Changing a minibinder against FliW, one residue at a time

The target is the flagellar assembly factor FliW from Clostridia. Its sequence is: MKIKTKFFGEIEVEEKQIINFVEGIPGFPEYERYVLINDEEVGFTFLQSIDEWSLCFITLPPATIVGDYSFDLSDEAVEKLELEKPEDAITLAILNIPEDFKKMTANLRAPIVINVKNNKGIQELLDGDNYSMKHQVFKGDV

The starting design is a helical minibinder of 87 residues: SRYIRRMVRRAIDFLDDADVPEENLHLIARFFYVQLKREEAEERERGGPPLSRRDKRIFRELIREFYFAASNGRPPEELKRRLEALL

Here is the predicted structure of the unmutated complex.
Amino acid sequence: MKIKTKFFGEIEVEEKQIINFVEGIPGFPEYERYVLINDEEVGFTFLQSIDEWSLCFITLPPATIVGDYSFDLSDEAVEKLELEKPEDAITLAILNIPEDFKKMTANLRAPIVINVKNNKGIQELLDGDNYSMKHQVFKGDV
Amino acid sequence: SRYIRRMVRRAIDFLDDADVPEENLHLIARFFYVQLKREEAEERERGGPPLSRRDKRIFRELIREFYFAASNGRPPEELKRRLEALL
């Protein structure tokens, strides 16, 4: 099927590529279907809505931002994803990229988690104080 | 085009204005990539032409210079000179 995208014009998407967010992404509950567009030049992954072309999240793997990133999925999240093995999950951090690049942030407290075996996805809010929703990505040596 | 030249100038000006740690150079390249994608999307909305092959090549060279400098510890002044050559 052909879809319109925010950054890549029209692209062809196969049904097996569609990721289903059962409850949507917080703030966008009516949009449940997404596709990943991997950028080979700079390593971004774009989480593009199938149903709203202007809705697209720019993401990076959290481990590329903080090397020791780790968390336990809640039992509810494991159940919603139908996750059988931890290695079947991938994790993405949504970025906010303003005009001042020094203010670039990553949401490390609410990662996107996708079960690659069934293409179910959620945004999981992590407990505790280990990670920020607005983690400064630019490593200032001030 | 004028947009690509402006982006190369912004990258050069950043190197003049800040002491940027080498580990952040790839993040700077990623930032400019997003700025290019935003501009391409806005131009498409206005019904304007897509970015030319020459301008796309210049932008890829900009990205590669930042990634090379990040990987090899290139001095900021040498990176600046290489970016100026793209203008």

The site on FliW combines hydrophobic strand residues, including Phe44, Phe46, Ile58 and Leu60, with loops around Phe7, Val42, Phe101 and Phe138. The binder lays its second helix across this surface, flanked by its first and third. All structures and changes in binding described here are computed predictions, and none has been measured.

What does isoleucine in place of Arg60 do in the binder's third helix? It brings a predicted loss. The arginine only grazes target Glu41, yet with isoleucine the binder cannot be placed reliably. So faint a contact does not readily explain the result.

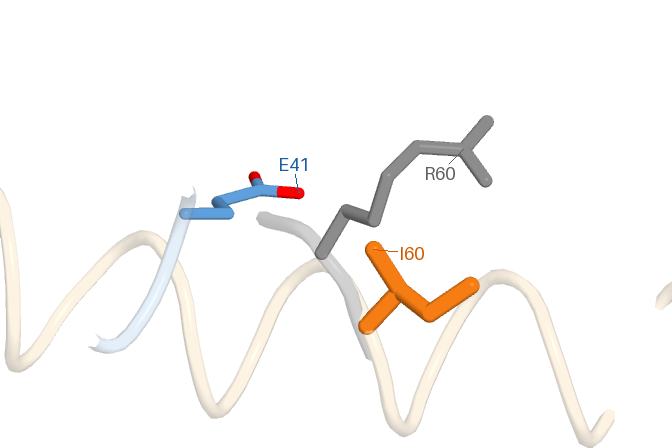
Isoleucine in place of Arg60 near Glu41, with the old side chain gray, the new one orange and target residues blue. These views use one predicted model apiece and draw its polar contacts as dashes; the discussion ignores those that don't recur across predictions.

How does histidine in place of Lys37 fare in the binder's second helix? Predicted binding is weaker. The lysine rests against target Phe7, while the variant has no dependable binding arrangement. A long, flexible chain may fit along that ring better than histidine can.

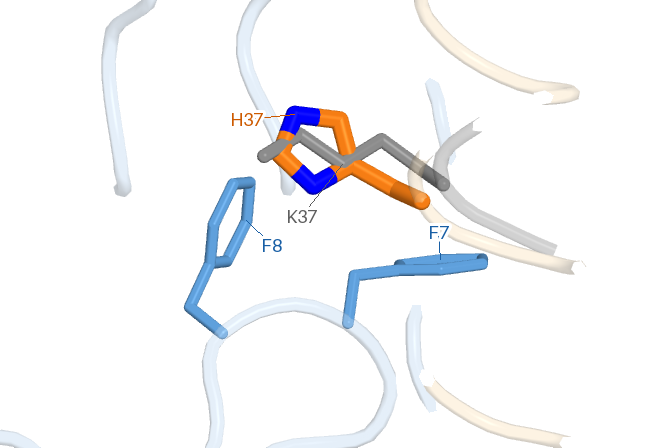
Histidine in place of Lys37, with target Phe7 and Phe8.

What about glutamine in place of Arg30, on the same helix? Predicted affinity is lower. The arginine hydrogen-bonds to the backbone of target Val42 and lies against Val42, Phe44 and Leu60. The variant's placement is uncertain, but the shorter glutamine plausibly covers less of this hydrophobic patch.

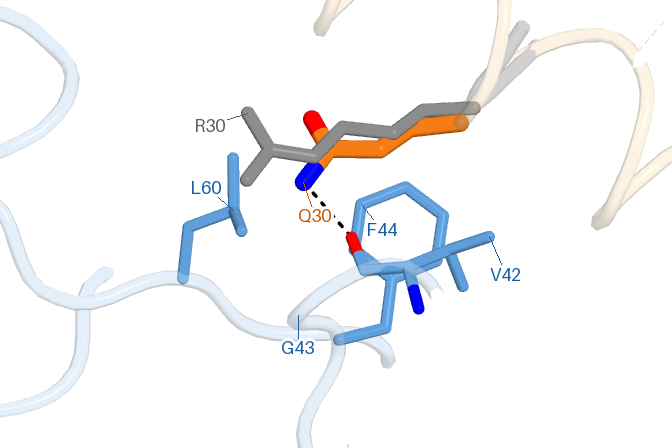
Glutamine in place of Arg30, with target Val42, Gly43, Phe44 and Leu60.

What follows from lysine in place of Arg38, further along that helix? The result is a large predicted loss. The arginine donates a hydrogen bond to the backbone of target Ile97, and no convincing complex emerges with lysine. Since the charge is kept, arginine's reach or bonding geometry probably matters.

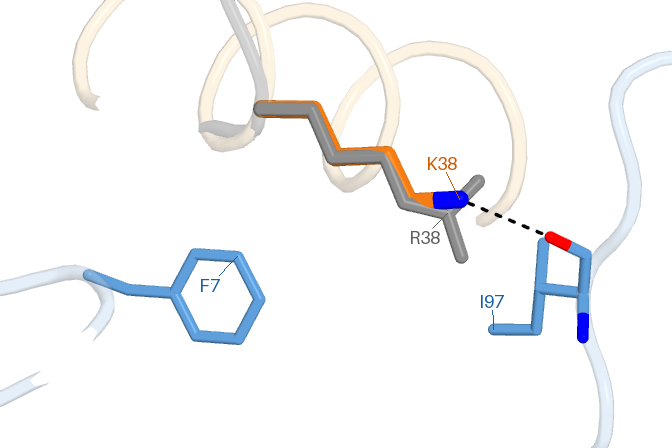
Lysine in place of Arg38, with target Phe7 and Ile97.

How does the binder respond to glutamate in place of Arg60? It is inferior by the score. The light touch on target Glu41 disappears, although binder Lys37 gains contact with target Phe8 and binder Arg44 bonds to the backbone of target Lys6. Repulsion from Glu41 could not explain the isoleucine result, but both replacements remove a positive charge that may help at a distance.

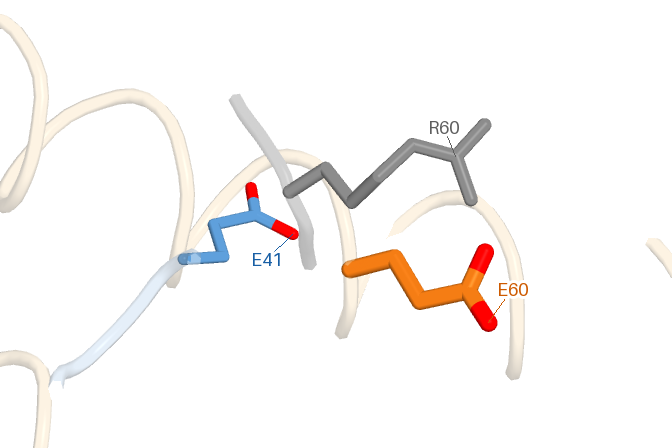
Glutamate in place of Arg60, with target Glu41.

And glutamate in place of the binder's Arg38? This is expected to be a much weaker binder. Glutamate's side chain cannot donate the hydrogen bond to target Ile97, and the variant has no trustworthy placement. As with lysine, the missing guanidinium group is the likely cause.

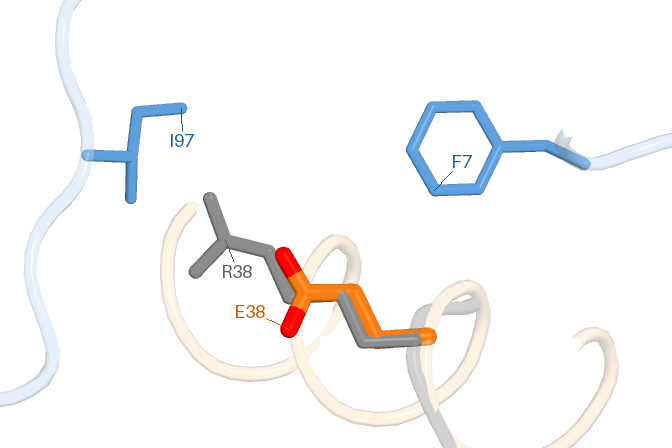
Glutamate in place of Arg38, with target Phe7 and Ile97.

What happens with tyrosine in place of the binder's Arg30? Predicted binding is about the same, and the change is not kept. Tyrosine gives up target Val42 but retains Phe44 and Leu60, adds Thr59 and Leu95, and hydrogen-bonds to the backbones of Thr45 and Thr59. Among other shifts, binder Asp17 gains a salt bridge to target Lys102, while binder Asn24 loses its hold on target Lys139. These exchanges appear to cancel.

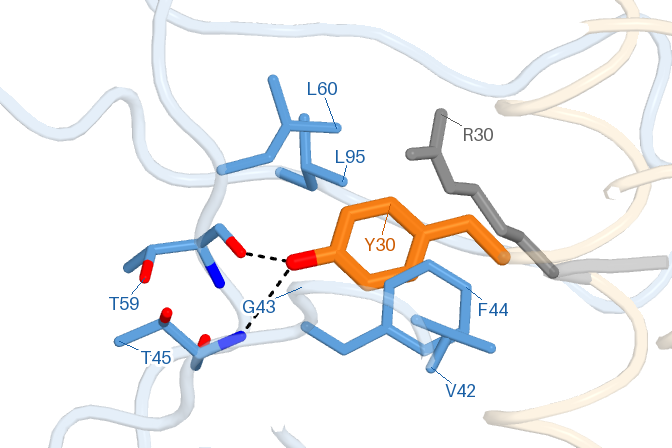
Tyrosine in place of Arg30, with target residues including Val42, Phe44, Thr45, Thr59 and Leu60.

What does arginine in place of Tyr33 do in the binder's second helix? It lowers predicted affinity. The tyrosine hydrogen-bonds to target Asp39 and nestles against Val42, Phe44 and Phe46. Arginine could in principle pair with Asp39, but the variant cannot be positioned with confidence, suggesting that the aromatic ring matters.

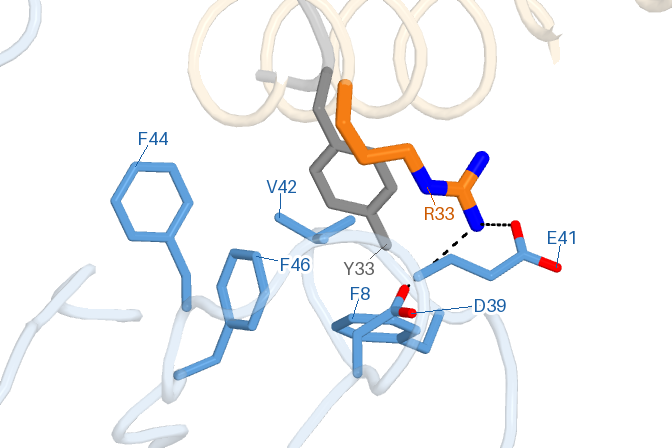
Arginine in place of Tyr33, with target residues including Asp39, Val42, Phe44 and Phe46.

How about arginine in place of Asp17, in the binder's first helix? This is a predicted gain, and the variant replaces the start as the best design so far. Neither residue holds a lasting contact with FliW, and binder Ile28 loses contact with target Phe101, so the contacts do not explain the gain.

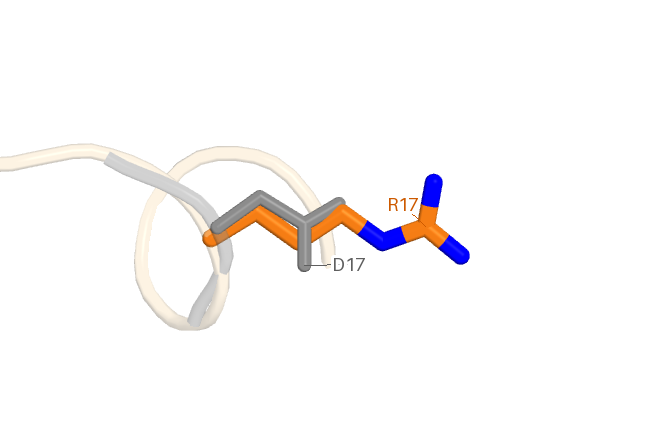
Arginine in place of Asp17, with no target residue near enough to draw.

With Arg17 carried forward, what does phenylalanine in place of the binder's Asp19 do? Predicted binding is weaker. In this loop position either residue only brushes target Asp141, and a salt bridge appears between binder Arg60 and target Glu41. The contacts offer no clear cause, though the hydrophobic ring may be left exposed.

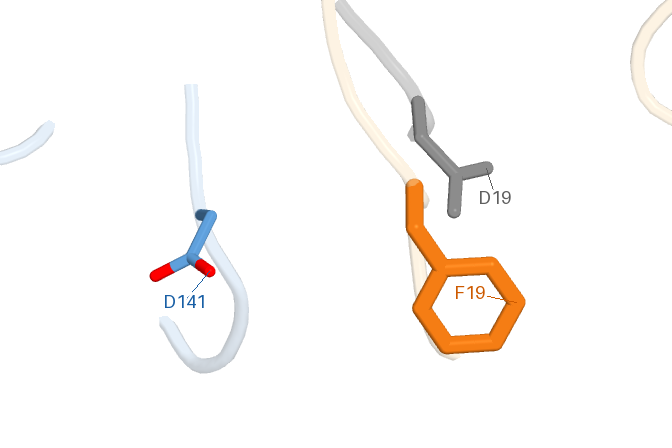
Phenylalanine in place of Asp19, with target Asp141.

What comes of asparagine in place of Leu27, in the binder's second helix? Predicted affinity is higher, and Asn27 joins Arg17 in the best design so far. Like leucine, asparagine sits against target Val137 and Phe138, but it adds a hydrogen bond to the Val137 backbone, a plausible source of the gain. Elsewhere, binder Ile28 regains target Phe101, binder Arg44 bonds to the backbone of target Phe7, and binder Phe31 parts from target Ile97.

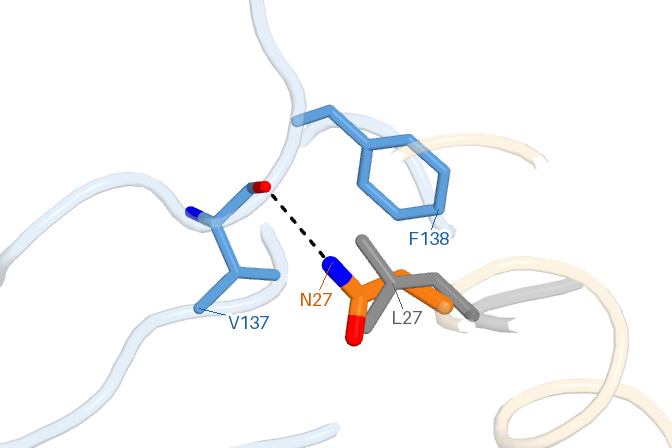
Asparagine in place of Leu27, with target Val137 and Phe138.

What about aspartate in place of Phe31, one turn along the same helix? The predicted loss is large. The ring lies against target Glu99, Phe101 and Met104, and without it no reliable complex is found. Aspartate removes hydrophobic bulk and would bring negative charge near Glu99, both probably unfavorable.

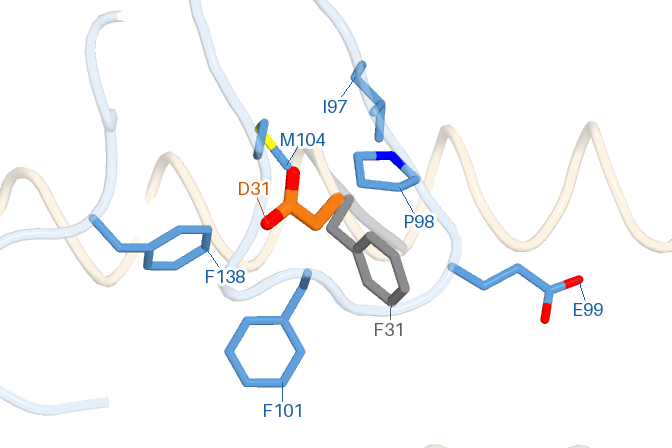
Aspartate in place of Phe31, overlaid on the earlier design's pose, with target residues including Glu99, Phe101 and Met104.

How does aspartate in place of the binder's Asn27 compare? It is expected to be a weaker binder. The hydrogen bond to target Val137 is gone, and aspartate only skims Met104, Val137 and Phe138, though binder Arg44 gains a bond to the backbone of target Lys6. The two side chains are similar in size, so this trial points to the value of asparagine's hydrogen-bond donor.

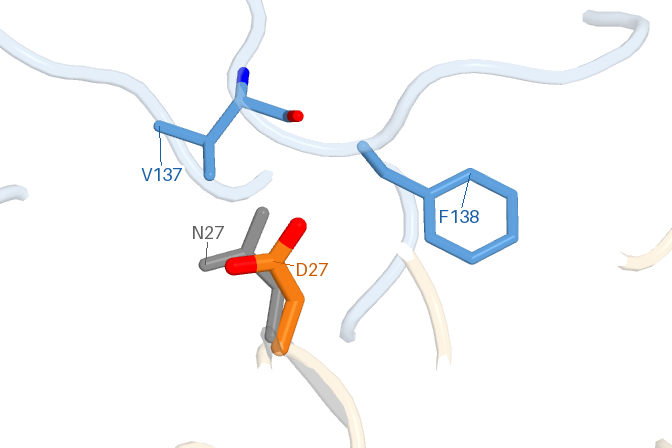
Aspartate in place of Asn27, with target Val137 and Phe138.

What does proline in place of the binder's Phe31 do? Predicted binding is far weaker. The variant has no well-defined position on FliW. Proline may distort the helix, and like aspartate it removes the ring that meets target Phe101 and Met104, a likely shared cause.

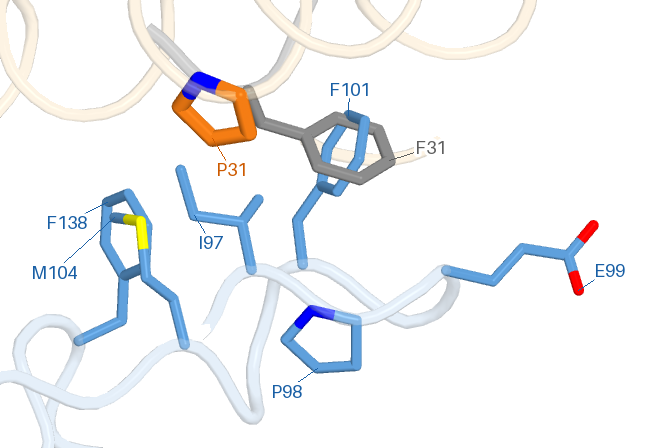
Proline in place of Phe31, overlaid on the earlier design's pose, with target residues including Glu99, Phe101 and Met104.

And asparagine in place of the binder's Arg30? It is far inferior by the score. Asparagine bonds to the backbone of target Gly43 and touches Phe44, but misses Val42 and Leu60. Despite some new packing elsewhere, binder Asn27 loses its bond to target Val137, and binder Tyr33 loses target Glu41 and Phe44. Together with glutamine and tyrosine, this suggests that position 30 needs a large side chain to span the patch.

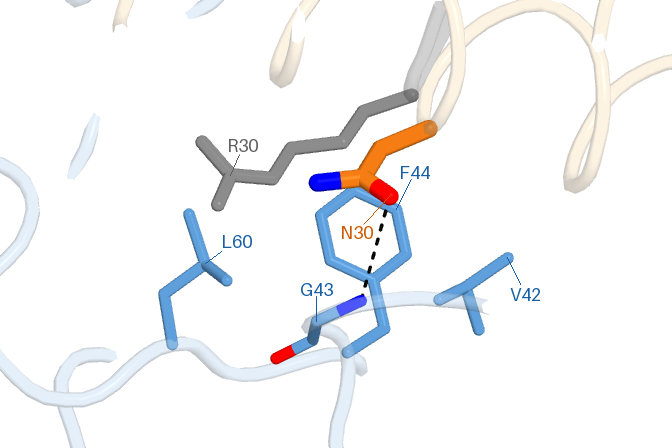
Asparagine in place of Arg30, with target Val42, Gly43, Phe44 and Leu60.

What is the effect of glutamate in place of Arg10, in the binder's first helix? Predicted affinity is essentially unchanged, and arginine stays. In the best design so far it only grazes target Glu99, Asp100 and Phe101. Glutamate grazes Phe101 alone, while binder Phe14 picks up target Lys102. Such loose contact may be why reversing the charge is tolerated.

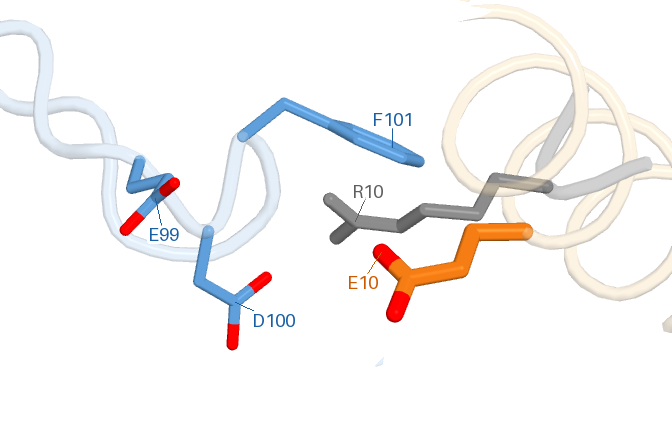
Glutamate in place of Arg10, with target Glu99, Asp100 and Phe101.

How does valine in place of Pro21 fare, in the loop before the binder's second helix? It gives a predicted gain and is carried forward. Proline lightly touches target Lys139, and valine has no lasting contact. However, binder Asp19 now hydrogen-bonds to the backbone of target Asp141, including a bond between the two backbones, although their negative charges come close. Removing proline may free the loop to settle there.

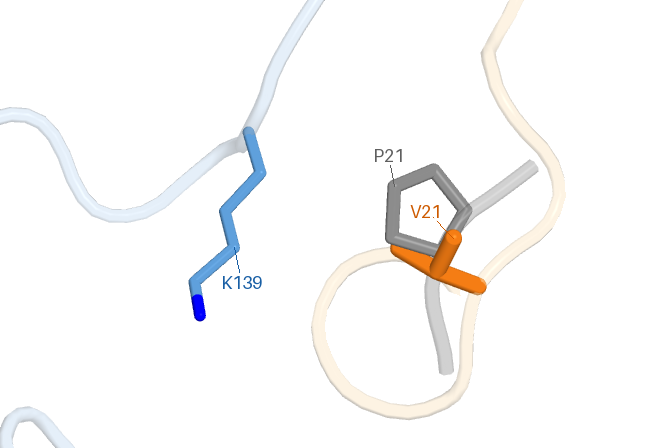
Valine in place of Pro21, with target Lys139.

What does asparagine in place of Tyr3 do in the binder's first helix? Predicted binding is weaker. Neither residue holds onto FliW, but binder Asp19 loses its bonds to target Asp141 and binder Ala18 leaves target Val142, while binder Phe14 gains target Lys102 and Val142. The tyrosine may help position the helix and the loop after it.

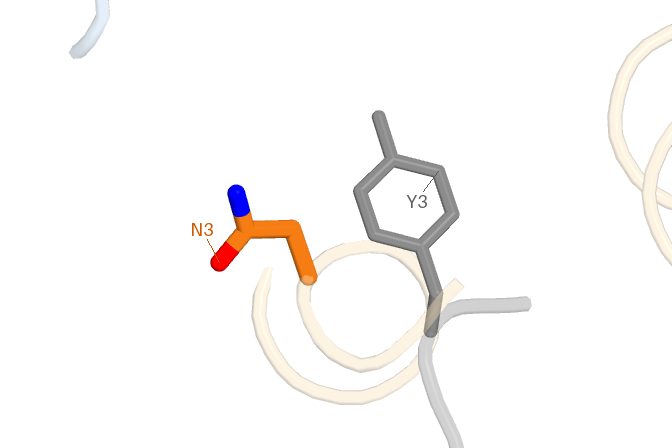
Asparagine in place of Tyr3, with no target residue near enough to draw.

The best design overall carries arginine in place of Asp17, asparagine in place of Leu27 and valine in place of Pro21. It is expected to be a much stronger binder than the start, and its interface is modelled with confidence. Its sequence is: SRYIRRMVRRAIDFLDRADVVEENLHNIARFFYVQLKREEAEERERGGPPLSRRDKRIFRELIREFYFAASNGRPPEELKRRLEALL

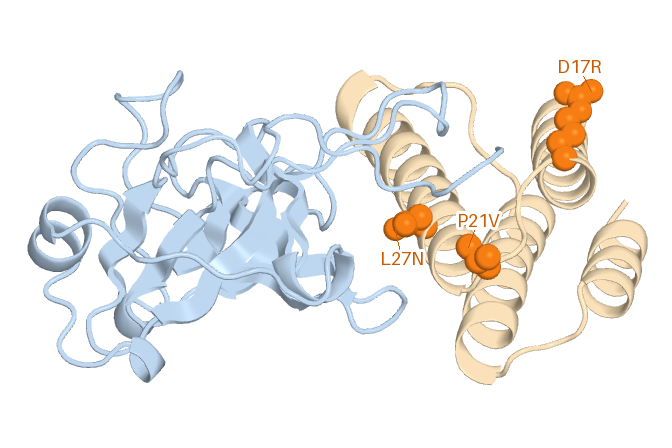
The final complex, with FliW pale blue, the binder pale orange and the side chains that differ from the start as orange spheres.

The predictions favor an interface carried by the binder's second helix. They call for arginine at 38 to reach the backbone of target Ile97, an aromatic ring at 31 against target Phe101 and Met104, and tyrosine at 33 beside target Asp39, Phe44 and Phe46. Position 30 suits a large side chain, arginine or tyrosine, across target Phe44 and Leu60. Position 27 suits asparagine, which bonds to the backbone of target Val137, and at 37 lysine is preferred to histidine against target Phe7.

Elsewhere in the binder, the predictions favor Tyr3, Arg17, Asp19, Val21 and Arg60, several of which hardly meet FliW, while position 10 accepts either charge. The changes they disfavor most are replacing Arg38, even with lysine, removing the ring at 31, and shortening position 30 to asparagine.